A lysine on a helix, flanked by a tyrosine and followed closely by a loop bearing two phenylalanines, marks this site on the PI-PLC X-box domain of mouse inactive phospholipase C-like protein 2. The binder is an antibody Fv. Every structure and outcome here is computed, so statements about binding describe predicted interface quality, untested by experiment.

Target sequence: QDMKQPLSHYFINSSHNTYLIEDQFRGPSDITGYIRALKMGCRSVELDVWDGPDNEPVIYTGHTMTSQIVFRSVIDIINKYAFFASEYPLILCLENHCSIKQQKVMVQHMKKILGDKLYTTSPNMEESYLPSPDVLKGKILIKAK

Starting design: VH: QVQLQESGPGLVKPSETLSLTCTVSGFSIGRTEWHWVRQAPGKGLEWLGVIYYAGVSLYNTPFTSRLTISVDTSKNQFSLKLSSVTAADTAVYYCAREDDLALEHWGQGTLVTVSS VL: EIVLTQSPDFQSVTPKEKVTITCRASQSVINYLHWYQQKPDQSPKLLIKHASTLVSGIPSRFSGSGSGTDFTLTINSLEAEDAATYYCQQIFSLIETFGQGTKLEIK

Modelled complex:
Amino acid sequence: QDMKQPLSHYFINSSHNTYLIEDQFRGPSDITGYIRALKMGCRSVELDVWDGPDNEPVIYTGHTMTSQIVFRSVIDIINKYAFFASEYPLILCLENHCSIKQQKVMVQHMKKILGDKLYTTSPNMEESYLPSPDVLKGKILIKAK
Amino acid sequence: QVQLQESGPGLVKPSETLSLTCTVSGFSIGRTEWHWVRQAPGKGLEWLGVIYYAGVSLYNTPFTSRLTISVDTSKNQFSLKLSSVTAADTAVYYCAREDDLALEHWGQGTLVTVSS
Amino acid sequence: EIVLTQSPDFQSVTPKEKVTITCRASQSVINYLHWYQQKPDQSPKLLIKHASTLVSGIPSRFSGSGSGTDFTLTINSLEAEDAATYYCQQIFSLIETFGQGTKLEIK
């Protein structure tokens, strides 16, 4: 909540893998859950991404293979609502199970849909301190698992 | 210049299904959301629901069992079906396009009367 | 469900005067409240979005203010064509709602 603290202090990153953010959203079985969570201001969402039919990646909610959501559709919802209730960075925690072919489709969708919101440059840890949430306002960060 | 036009029967019998189509011109359906709103004679605006570009629909609570909103991208149209209608469903029905979270573009509205 | 309550329901107004219409939400909608104008036998027309942003093409005599639960639409110098019914709308919740409307008539 303190906007002056470095991002690594408030969010899960690769160097702090054991820390969980209280407002993390774990995906539901349908897209309405993503809409609700983002409108309520969650700053971290988890996407479990797998190969789907017709060269389109899908997201499973972790219970059955019948509970899939098209990846592109979730990215569309993220683009619309990421900063609906909060200007602070939104973290997408991707658990990638896709083939290389569909990983390329994932990247294409994220770049095309998220555009300037997408933070594609890795943080420069050689600077004097880690980036603060203020520096990353309006940005969507990708965290691999 | 986005234009929306509602079409469908102006008279529907009780217990039957009200079916309306909104034809969109000047803009391709995609990446925005499409709404239906109605207004009973002499009354205020009532939001019915929305369909997202991705194909998900959300409906106002009283209508969840009776309302279907769908998109036909090949015809650049979206539609409303309201089943089991009664006289209380008599209203002017508007279709609308969402832009920047607001209903920027509205159709002219079409009156649907539910009567025997 | 978020209920929007407008005040007044009806007001008879004189041209060139300032008119104020209020909208109160039953819970906070942040700034996710819009204002529409509807003239008789016409579709609603968006005036103000996000509480205070004037829509392109709308006369500058219209303004909006407020956040959270209390919102105001102001017409600074009323003109005859402003006779209409005005509605607020919230889009904060999944289920969107409109206020009951405020009808303005010219004296």
């Amino acid at each position: 909540q303190d906007m002056k603290q470095p991002l690594s202090h408030y969010f899960i990153n690769s160097s702090h893998n054991t820390y969980l953010i209280e407002d993390q959203f774990r995906g539901p079985s349908d897209i309405t859950g993503y809409i609700r969570a983002l409108k309520m201001g969650c700053r971290s969402v988890e996407l479990d991404v797998w190969d789907g039919p017709d060269n389109e990646p899908v997201i499973y909610t972790g219970h059955t293979m019948t509970s899939q959501i098209v990846f592109r559709s979730v990215i569309d919802i993220i683009n619309k609502y990421a900063f609906f209730a909060s200007e602070y960075p939104l973290i997408l925690c991707l658990e990638n199970h896709c083939s290389i072919k569909q990983q390329k489709v994932m990247v294409q969708h994220m770049k095309k849909i998220l555009g300037d919101k997408l933070y594609t440059t890795s943080p420069n840890m050689e600077e004097s301190y880690l980036p603060s949430p203020d520096v990353l306002k309006g940005k969507i960060l990708i965290k691999a698992k | 210049q986005v234009q929306l036009q509602e079409s469908g029967p102006g008279l529907v019998k009780p217990s039957e299904t009200l079916s309306l189509t909104c034809t969109v011109s000047g803009f391709s359906i995609g990446r925005t959301e499409w709404h239906w709103v109605r207004q009973a004679p002499g009354k205020g605006l009532e939001w019915l629901g929305v369909i997202y570009y991705a194909g998900v629909s959300l409906y106002n609570t009283p209508f969840t069992s009776r309302l279907t909103i769908s998109v036909d991208t090949s015809k650049n149209q979206f539609s409303l079906k309201l089943s089991s209608v009664t006289a209380a469903d008599t209203a002017v029905y508007y279709c609308a396009r969402e832009d920047d979270l607001a209903l920027e573009h509205w159709g002219q509205g079409t009156l649907v009367t539910v009567s025997s | 469900e978020i209920v929007l309550t407008q005040s007044p329901d009806f007001q008879s107004v004189t041209p060139k005067e300032k008119v104020t219409i209020t909208c109160r939400a039953s819970q906070s909608v942040i700034n996710y409240l819009h204002w529409y104008q509807q003239k008789p036998d016409q579709s609603p027309k968006l005036l103000i979005k996000h509480a205070s942003t004037l829509v392109s093409g709308i006369p500058s005599r219209f303004s909006g203010s407020g956040s959270g639960t209390d919102f105001t639409l102001t017409i600074n110098s009323l003109e005859a064509e402003d006779a209409a019914t005005y509605y607020c709308q919230q889009i904060f919740s999944l289920i969107e709602t409109f206020g009951q409307g405020t009808k303005l008539e010219i004296k």

Numbering runs sequentially along each chain rather than following an antibody scheme. Binder residues are marked heavy or light.

At the start, target Lys80 forms salt bridges with heavy Glu33 and Glu98, while target Phe84 lies against heavy Leu101 and light Tyr32, Ile91 and Phe92. The binder's CDR-H2 loop covers a helical surface that includes target Ile35, Ile77 and Tyr81. This is our first working design, the best so far, against which a variant is judged.

## Variant 1: heavy 31, 54 and 98

What happens if we change heavy arginine 31 to phenylalanine, alanine 54 to asparagine and glutamate 98 to tyrosine, one replacement in each heavy CDR?

Result: The combination is predicted to be severely damaging. No reliable binding pose emerges, so we can reason only from what is removed. Heavy Arg31 pairs with target Asp76 and heavy Glu98 with target Lys80, and uncharged rings cannot reproduce those salt bridges. That may explain the loss, although no single replacement can be blamed.

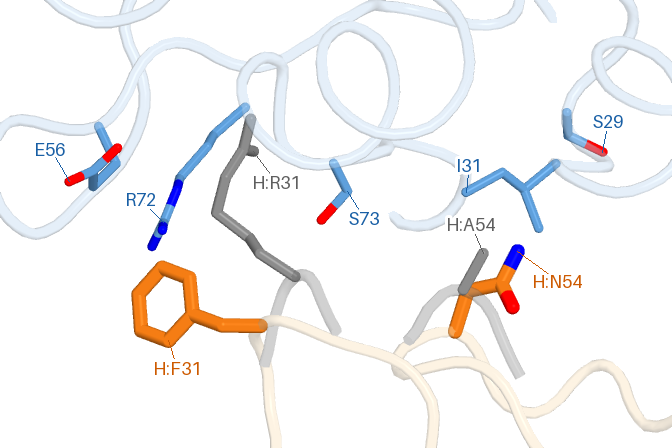
Heavy arginine 31 to phenylalanine and alanine 54 to asparagine are overlaid near target Ile31, Arg72 and Ser73, with old side chains gray, new ones orange and target residues blue. Dashes in these pictures mark polar contacts in a single prediction; the text goes by what most predictions agree on, which may be fewer bonds.

## Variant 2: heavy 54

Does changing heavy alanine 54 to serine, in CDR-H2, make a difference?

Result: The replacement is predicted to be neutral. Serine rests against target Ser73 as alanine does, and its hydroxyl finds no hydrogen bond with the target. Elsewhere, contacts with target Thr32 and Arg36 drop away. Either small side chain seems to fit, and the working design keeps alanine.

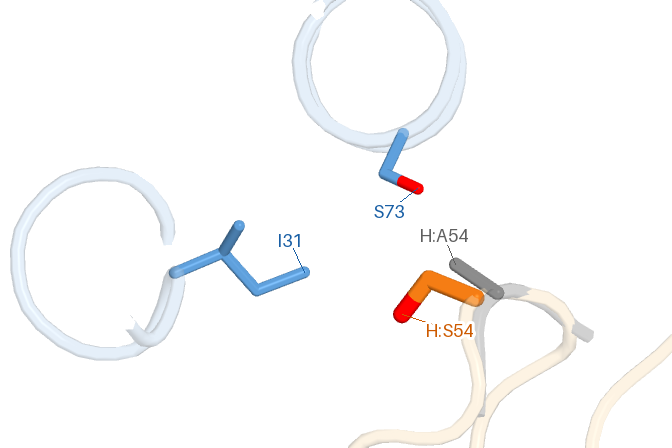
Heavy alanine 54 to serine is shown beside target Ile31 and Ser73.

## Variant 3: heavy 31 and 98, light 32 and 92

Suppose we change heavy arginine 31 to asparagine and glutamate 98 to tryptophan, along with light tyrosine 32 to valine and phenylalanine 92 to isoleucine. What would you expect?

Result: This variant is expected to be a far weaker binder, and it cannot be placed on the target with confidence. It gives up salt bridges to target Asp76 and Lys80 while trading rings around target Phe84 for smaller, branched side chains. Lost charge pairing and poorer packing could both contribute.

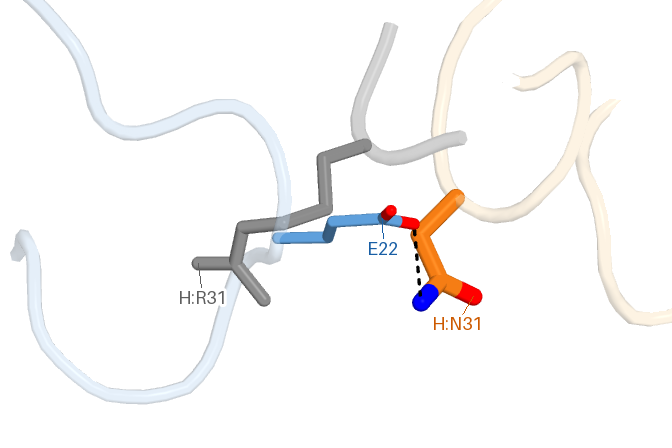
Heavy arginine 31 to asparagine appears near target Glu22, with the old binder laid onto the new pose.

## Variant 4: heavy 101

How does the design respond when we change heavy leucine 101 to tyrosine, in CDR-H3?

Result: The replacement is predicted to be beneficial, and it enters the working design. Leucine lies against target Lys80 and Phe84. Tyrosine keeps those contacts, reaches target Tyr81 and hydrogen bonds to the backbone of Lys80. Heavy Ala54 also gains a backbone hydrogen bond to target Ser73. A broad ring with a polar tip appears to suit this patch, where aromatic side chains sit beside accessible backbone.

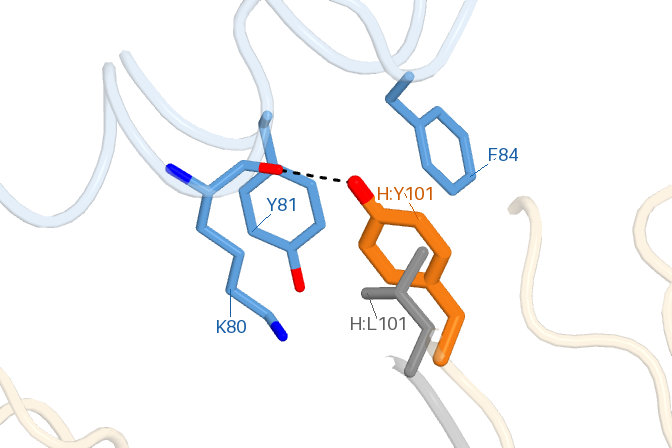
Heavy leucine 101 to tyrosine is shown with target Lys80, Tyr81 and Phe84.

## Variant 5: light 94

What follows from changing light leucine 94 to asparagine, in CDR-L3?

Result: The variant is predicted to bind worse, so leucine stays. Leucine touches target Ile35 and Arg36, whereas asparagine retains only Arg36. A polar amide is probably a poor partner for the hydrocarbon of isoleucine. Other contacts shift in both directions, including the loss of a backbone hydrogen bond between light Ser93 and target Lys39.

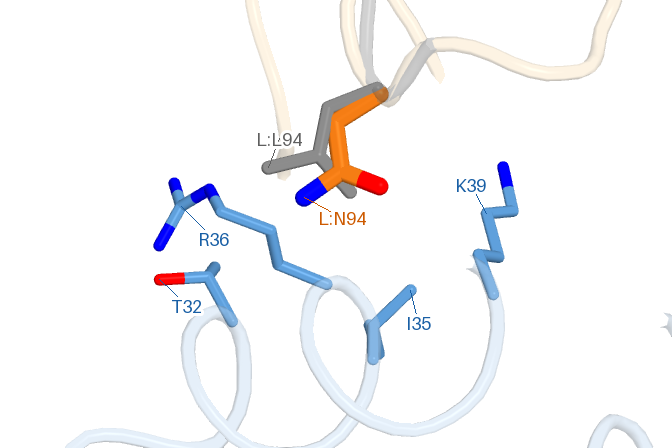
Light leucine 94 to asparagine is shown among target Thr32, Ile35, Arg36 and Lys39.

## Variant 6: heavy 54 and 98, light 32 and 92

Now take heavy alanine 54 to glutamate and glutamate 98 to aspartate, with light tyrosine 32 to lysine and phenylalanine 92 to leucine. Where does the balance fall?

Result: The set is predicted to be tolerated, with no clear gain, and is not kept. Heavy Asp98 preserves the salt bridge to target Lys80. Light Lys32 and Leu92 still meet target Phe84, and the lysine hydrogen bonds to its backbone as tyrosine does. Heavy Glu54 hydrogen bonds to target Ser73 and touches target Ile31, but leaves target Asp76. The new side chains largely do the old jobs, which probably explains the even outcome.

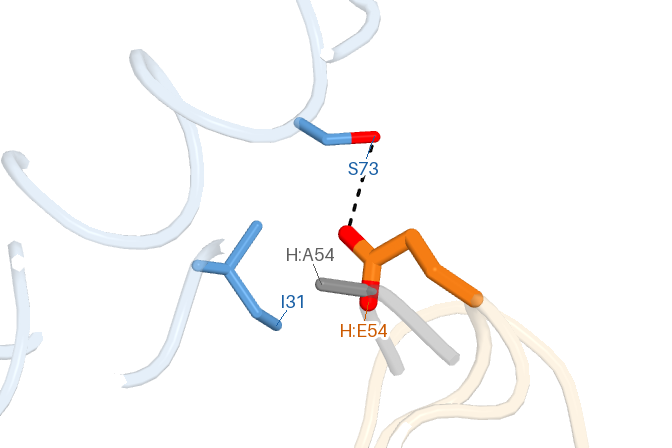
Heavy alanine 54 to glutamate is overlaid beside target Ile31 and Ser73.

## Variant 7: heavy 52

What if we change heavy tyrosine 52 to phenylalanine, in CDR-H2?

Result: This is a predicted loss, and the working design is unchanged. The ring still lies against target Ile35, Ile77 and Tyr81, but the hydrogen bond to Tyr81 and the contact with target Lys80 disappear. Nearby, heavy Ala54, Val56 and Leu58 also lose contacts. With these neighbours, the hydroxyl seems to help seat the loop.

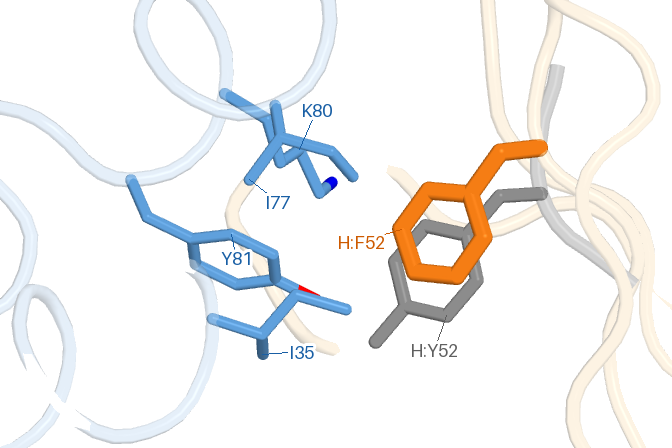
Heavy tyrosine 52 to phenylalanine is shown with target Ile35, Ile77, Lys80 and Tyr81.

## Variant 8: heavy 54, 57 and 58

Staying in CDR-H2, what comes of changing heavy alanine 54 to glycine, serine 57 to threonine and leucine 58 to serine?

Result: Together they are predicted to be deleterious. Glycine keeps the backbone hydrogen bond to target Ser73 but lacks the methyl group that rests against target Ser73 and Asp76. Heavy Ser58 loses leucine's contact with target Thr32, which heavy Thr57 only grazes. Reduced packing is a plausible cause, perhaps compounded by the flexibility of glycine.

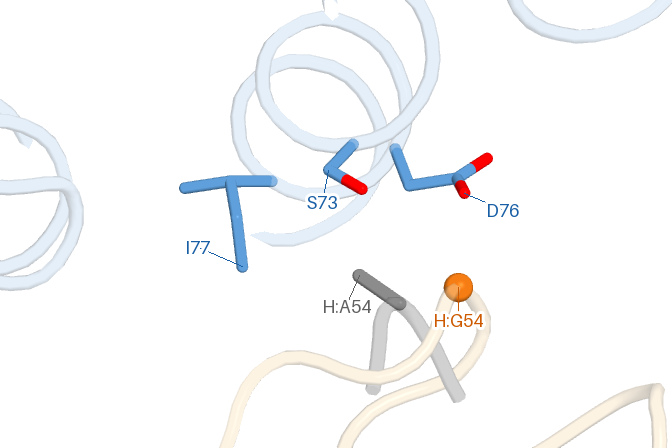
Heavy alanine 54 to glycine appears beside target Ser73, Asp76 and Ile77.

## Variant 9: heavy 54 and 58, light 92 and 93

Consider heavy alanine 54 to arginine and leucine 58 to histidine, plus light phenylalanine 92 to leucine and serine 93 to aspartate. How does this fare?

Result: A large loss is predicted, with no trustworthy pose to explain it. In the working design, heavy Ala54 and Leu58 sit against the target helices, light Phe92 meets target Phe84, and light Ser93 makes a backbone hydrogen bond to target Lys39. New bulk or charge may disturb this arrangement. Light Leu92 also occurs in the neutral variant 6, so it is unlikely to be the sole cause.

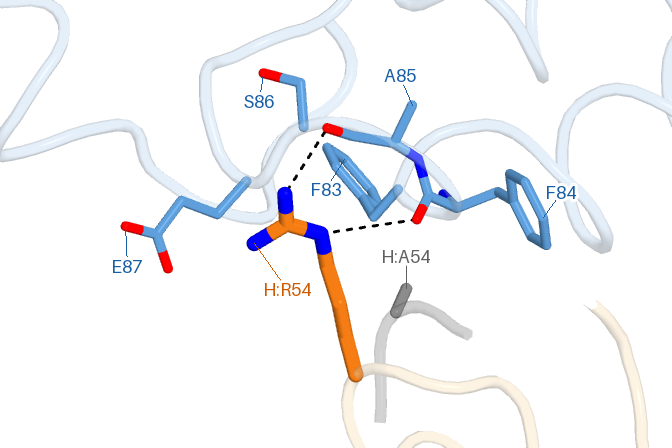
Heavy alanine 54 to arginine is shown near target Phe83, Phe84 and Glu87, with the old binder laid onto the new pose.

## Variant 10: heavy 101, light 91 and 94

What do we get from heavy tyrosine 101 to tryptophan, with light isoleucine 91 to tryptophan and leucine 94 to valine?

Result: We get what is expected to be a weaker binder. Heavy Trp101 still touches target Lys80, Tyr81 and Phe84 but loses the hydrogen bond to the Lys80 backbone, and heavy Ala54 loses its bond to target Ser73. Light Trp91 keeps isoleucine's contacts, while light Val94 keeps leucine's and adds target Thr32. The missing tyrosine hydroxyl is a reasonable suspect, though this variant does not isolate it.

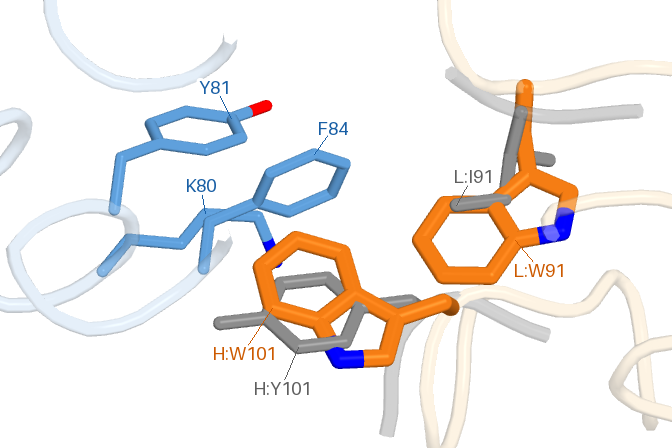
Heavy tyrosine 101 to tryptophan and light isoleucine 91 to tryptophan are shown with target Lys80, Tyr81 and Phe84.

## Variant 11: heavy 33

What is the effect of changing heavy glutamate 33 to tryptophan, in CDR-H1?

Result: This replacement alone is predicted to be highly damaging, and it leaves the pose uncertain. Glutamate both lies against target Lys80 and pairs with its charge. Tryptophan removes the charge and adds a large, rigid ring, so crowding and the lost salt bridge are both candidate explanations at this point.

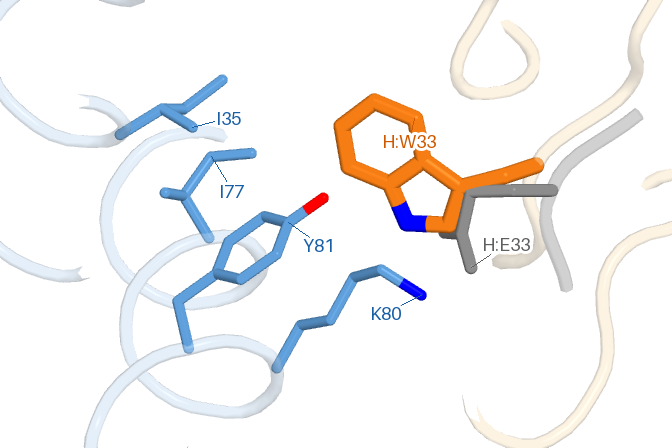
Heavy glutamate 33 to tryptophan appears with target Ile35, Ile77, Lys80 and Tyr81.

## Variant 12: heavy 52 and 53, light 32

How about heavy tyrosine 52 to phenylalanine, heavy tyrosine 53 to lysine and light tyrosine 32 to lysine together?

Result: The variant is predicted to bind better, and all three replacements join the working design. Heavy Phe52 loses the hydrogen bond to target Tyr81 but this time keeps all of tyrosine's packing, including target Lys80. Heavy Lys53 takes over the contact with target Asp76, and light Lys32 preserves the packing and backbone hydrogen bond at target Phe84.

The contacts do not explain the gain. Positive charge near target Asp76 may help, although heavy Lys53 forms no salt bridge. Notice that a replacement predicted to be harmful alone, as in variant 7, can belong to a favorable combination.

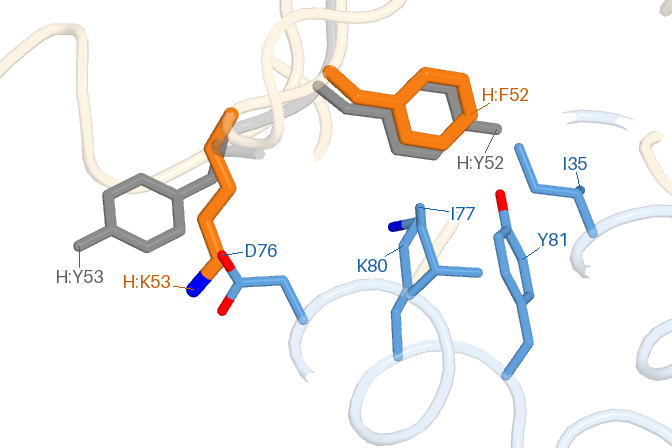
Heavy tyrosine 52 to phenylalanine and tyrosine 53 to lysine are shown with target Ile35, Asp76, Ile77, Lys80 and Tyr81.

## Variant 13: heavy 33 and 57, light 30 and 93

What would you predict for heavy glutamate 33 to alanine and serine 57 to threonine, with light isoleucine 30 to methionine and serine 93 to glycine?

Result: The set is predicted to be slightly advantageous and is carried forward. Heavy Ala33 touches target Lys80 without a salt bridge, while heavy Thr57, like serine, makes no lasting contact. Light Met30 brushes target Lys39 where isoleucine meets target Ala85, and light Gly93 keeps the backbone hydrogen bond to Lys39.

CDR-H2 also shifts, with heavy Lys53 reaching target Ile113 and heavy Phe52 exchanging target Ile35 for Asp76. No single replacement earns the credit, but the tolerance of alanine suggests that bulk is the main problem in variant 11.

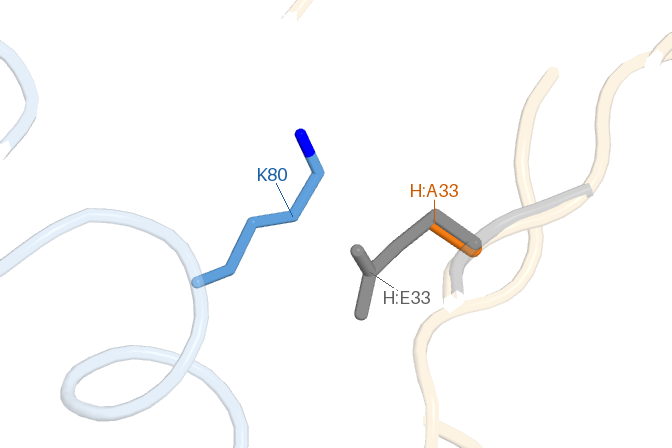
Heavy glutamate 33 to alanine is overlaid beside target Lys80.

## Variant 14: heavy 33

What happens when we change heavy alanine 33 to aspartate?

Result: The replacement is predicted to be neutral, so alanine remains. Aspartate turns a simple contact with target Lys80 into a salt bridge. Meanwhile CDR-H2 regains contacts with target Ile31, Ile35 and Ser73 but loses those with target Ile113. These changes may cancel, or another acid may add little when heavy Glu98 already pairs with the lysine.

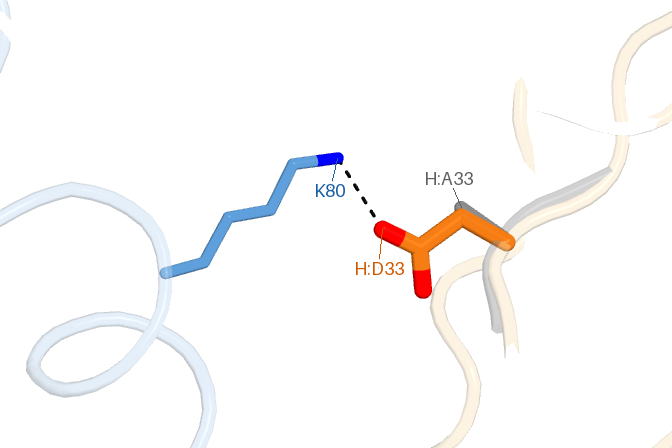
Heavy alanine 33 to aspartate is overlaid next to target Lys80.

## What this target wants

The best design overall is variant 13, which is predicted to bind far better than the start and has a confidently modelled interface. It carries heavy Ala33, Phe52, Lys53, Thr57 and Tyr101, with light Met30, Lys32 and Gly93.

Final design: VH: QVQLQESGPGLVKPSETLSLTCTVSGFSIGRTAWHWVRQAPGKGLEWLGVIFKAGVTLYNTPFTSRLTISVDTSKNQFSLKLSSVTAADTAVYYCAREDDYALEHWGQGTLVTVSS VL: EIVLTQSPDFQSVTPKEKVTITCRASQSVMNKLHWYQQKPDQSPKLLIKHASTLVSGIPSRFSGSGSGTDFTLTINSLEAEDAATYYCQQIFGLIETFGQGTKLEIK

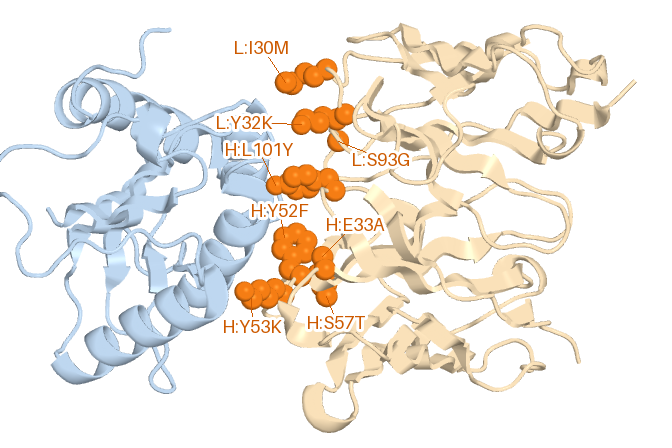
The whole final complex is shown with the target pale blue, the binder pale orange and side chains that differ from the start as orange spheres.

The predictions most clearly favor tyrosine at heavy 101, where it spans target Lys80, Tyr81 and Phe84 and hydrogen bonds to the backbone. They also favor an acid at heavy 98 to pair with target Lys80, although that position changes only in combinations. Around target Phe84, they accept tyrosine or lysine at light 32 and hydrophobic side chains at light 91 and 92, while the CDR-L3 backbone holds target Lys39.

Along the helices, the predictions favor a ring at heavy 52, with phenylalanine doing well only alongside heavy Lys53 and light Lys32. Alanine is sufficient at heavy 33 and 54, and leucine suits light 94 and probably heavy 58, near target Thr32 and Ile35. They argue against tryptophan at heavy 33 and asparagine at light 94 and, less directly, against aromatic residues at heavy 98 or stripping the packing side chains from CDR-H2.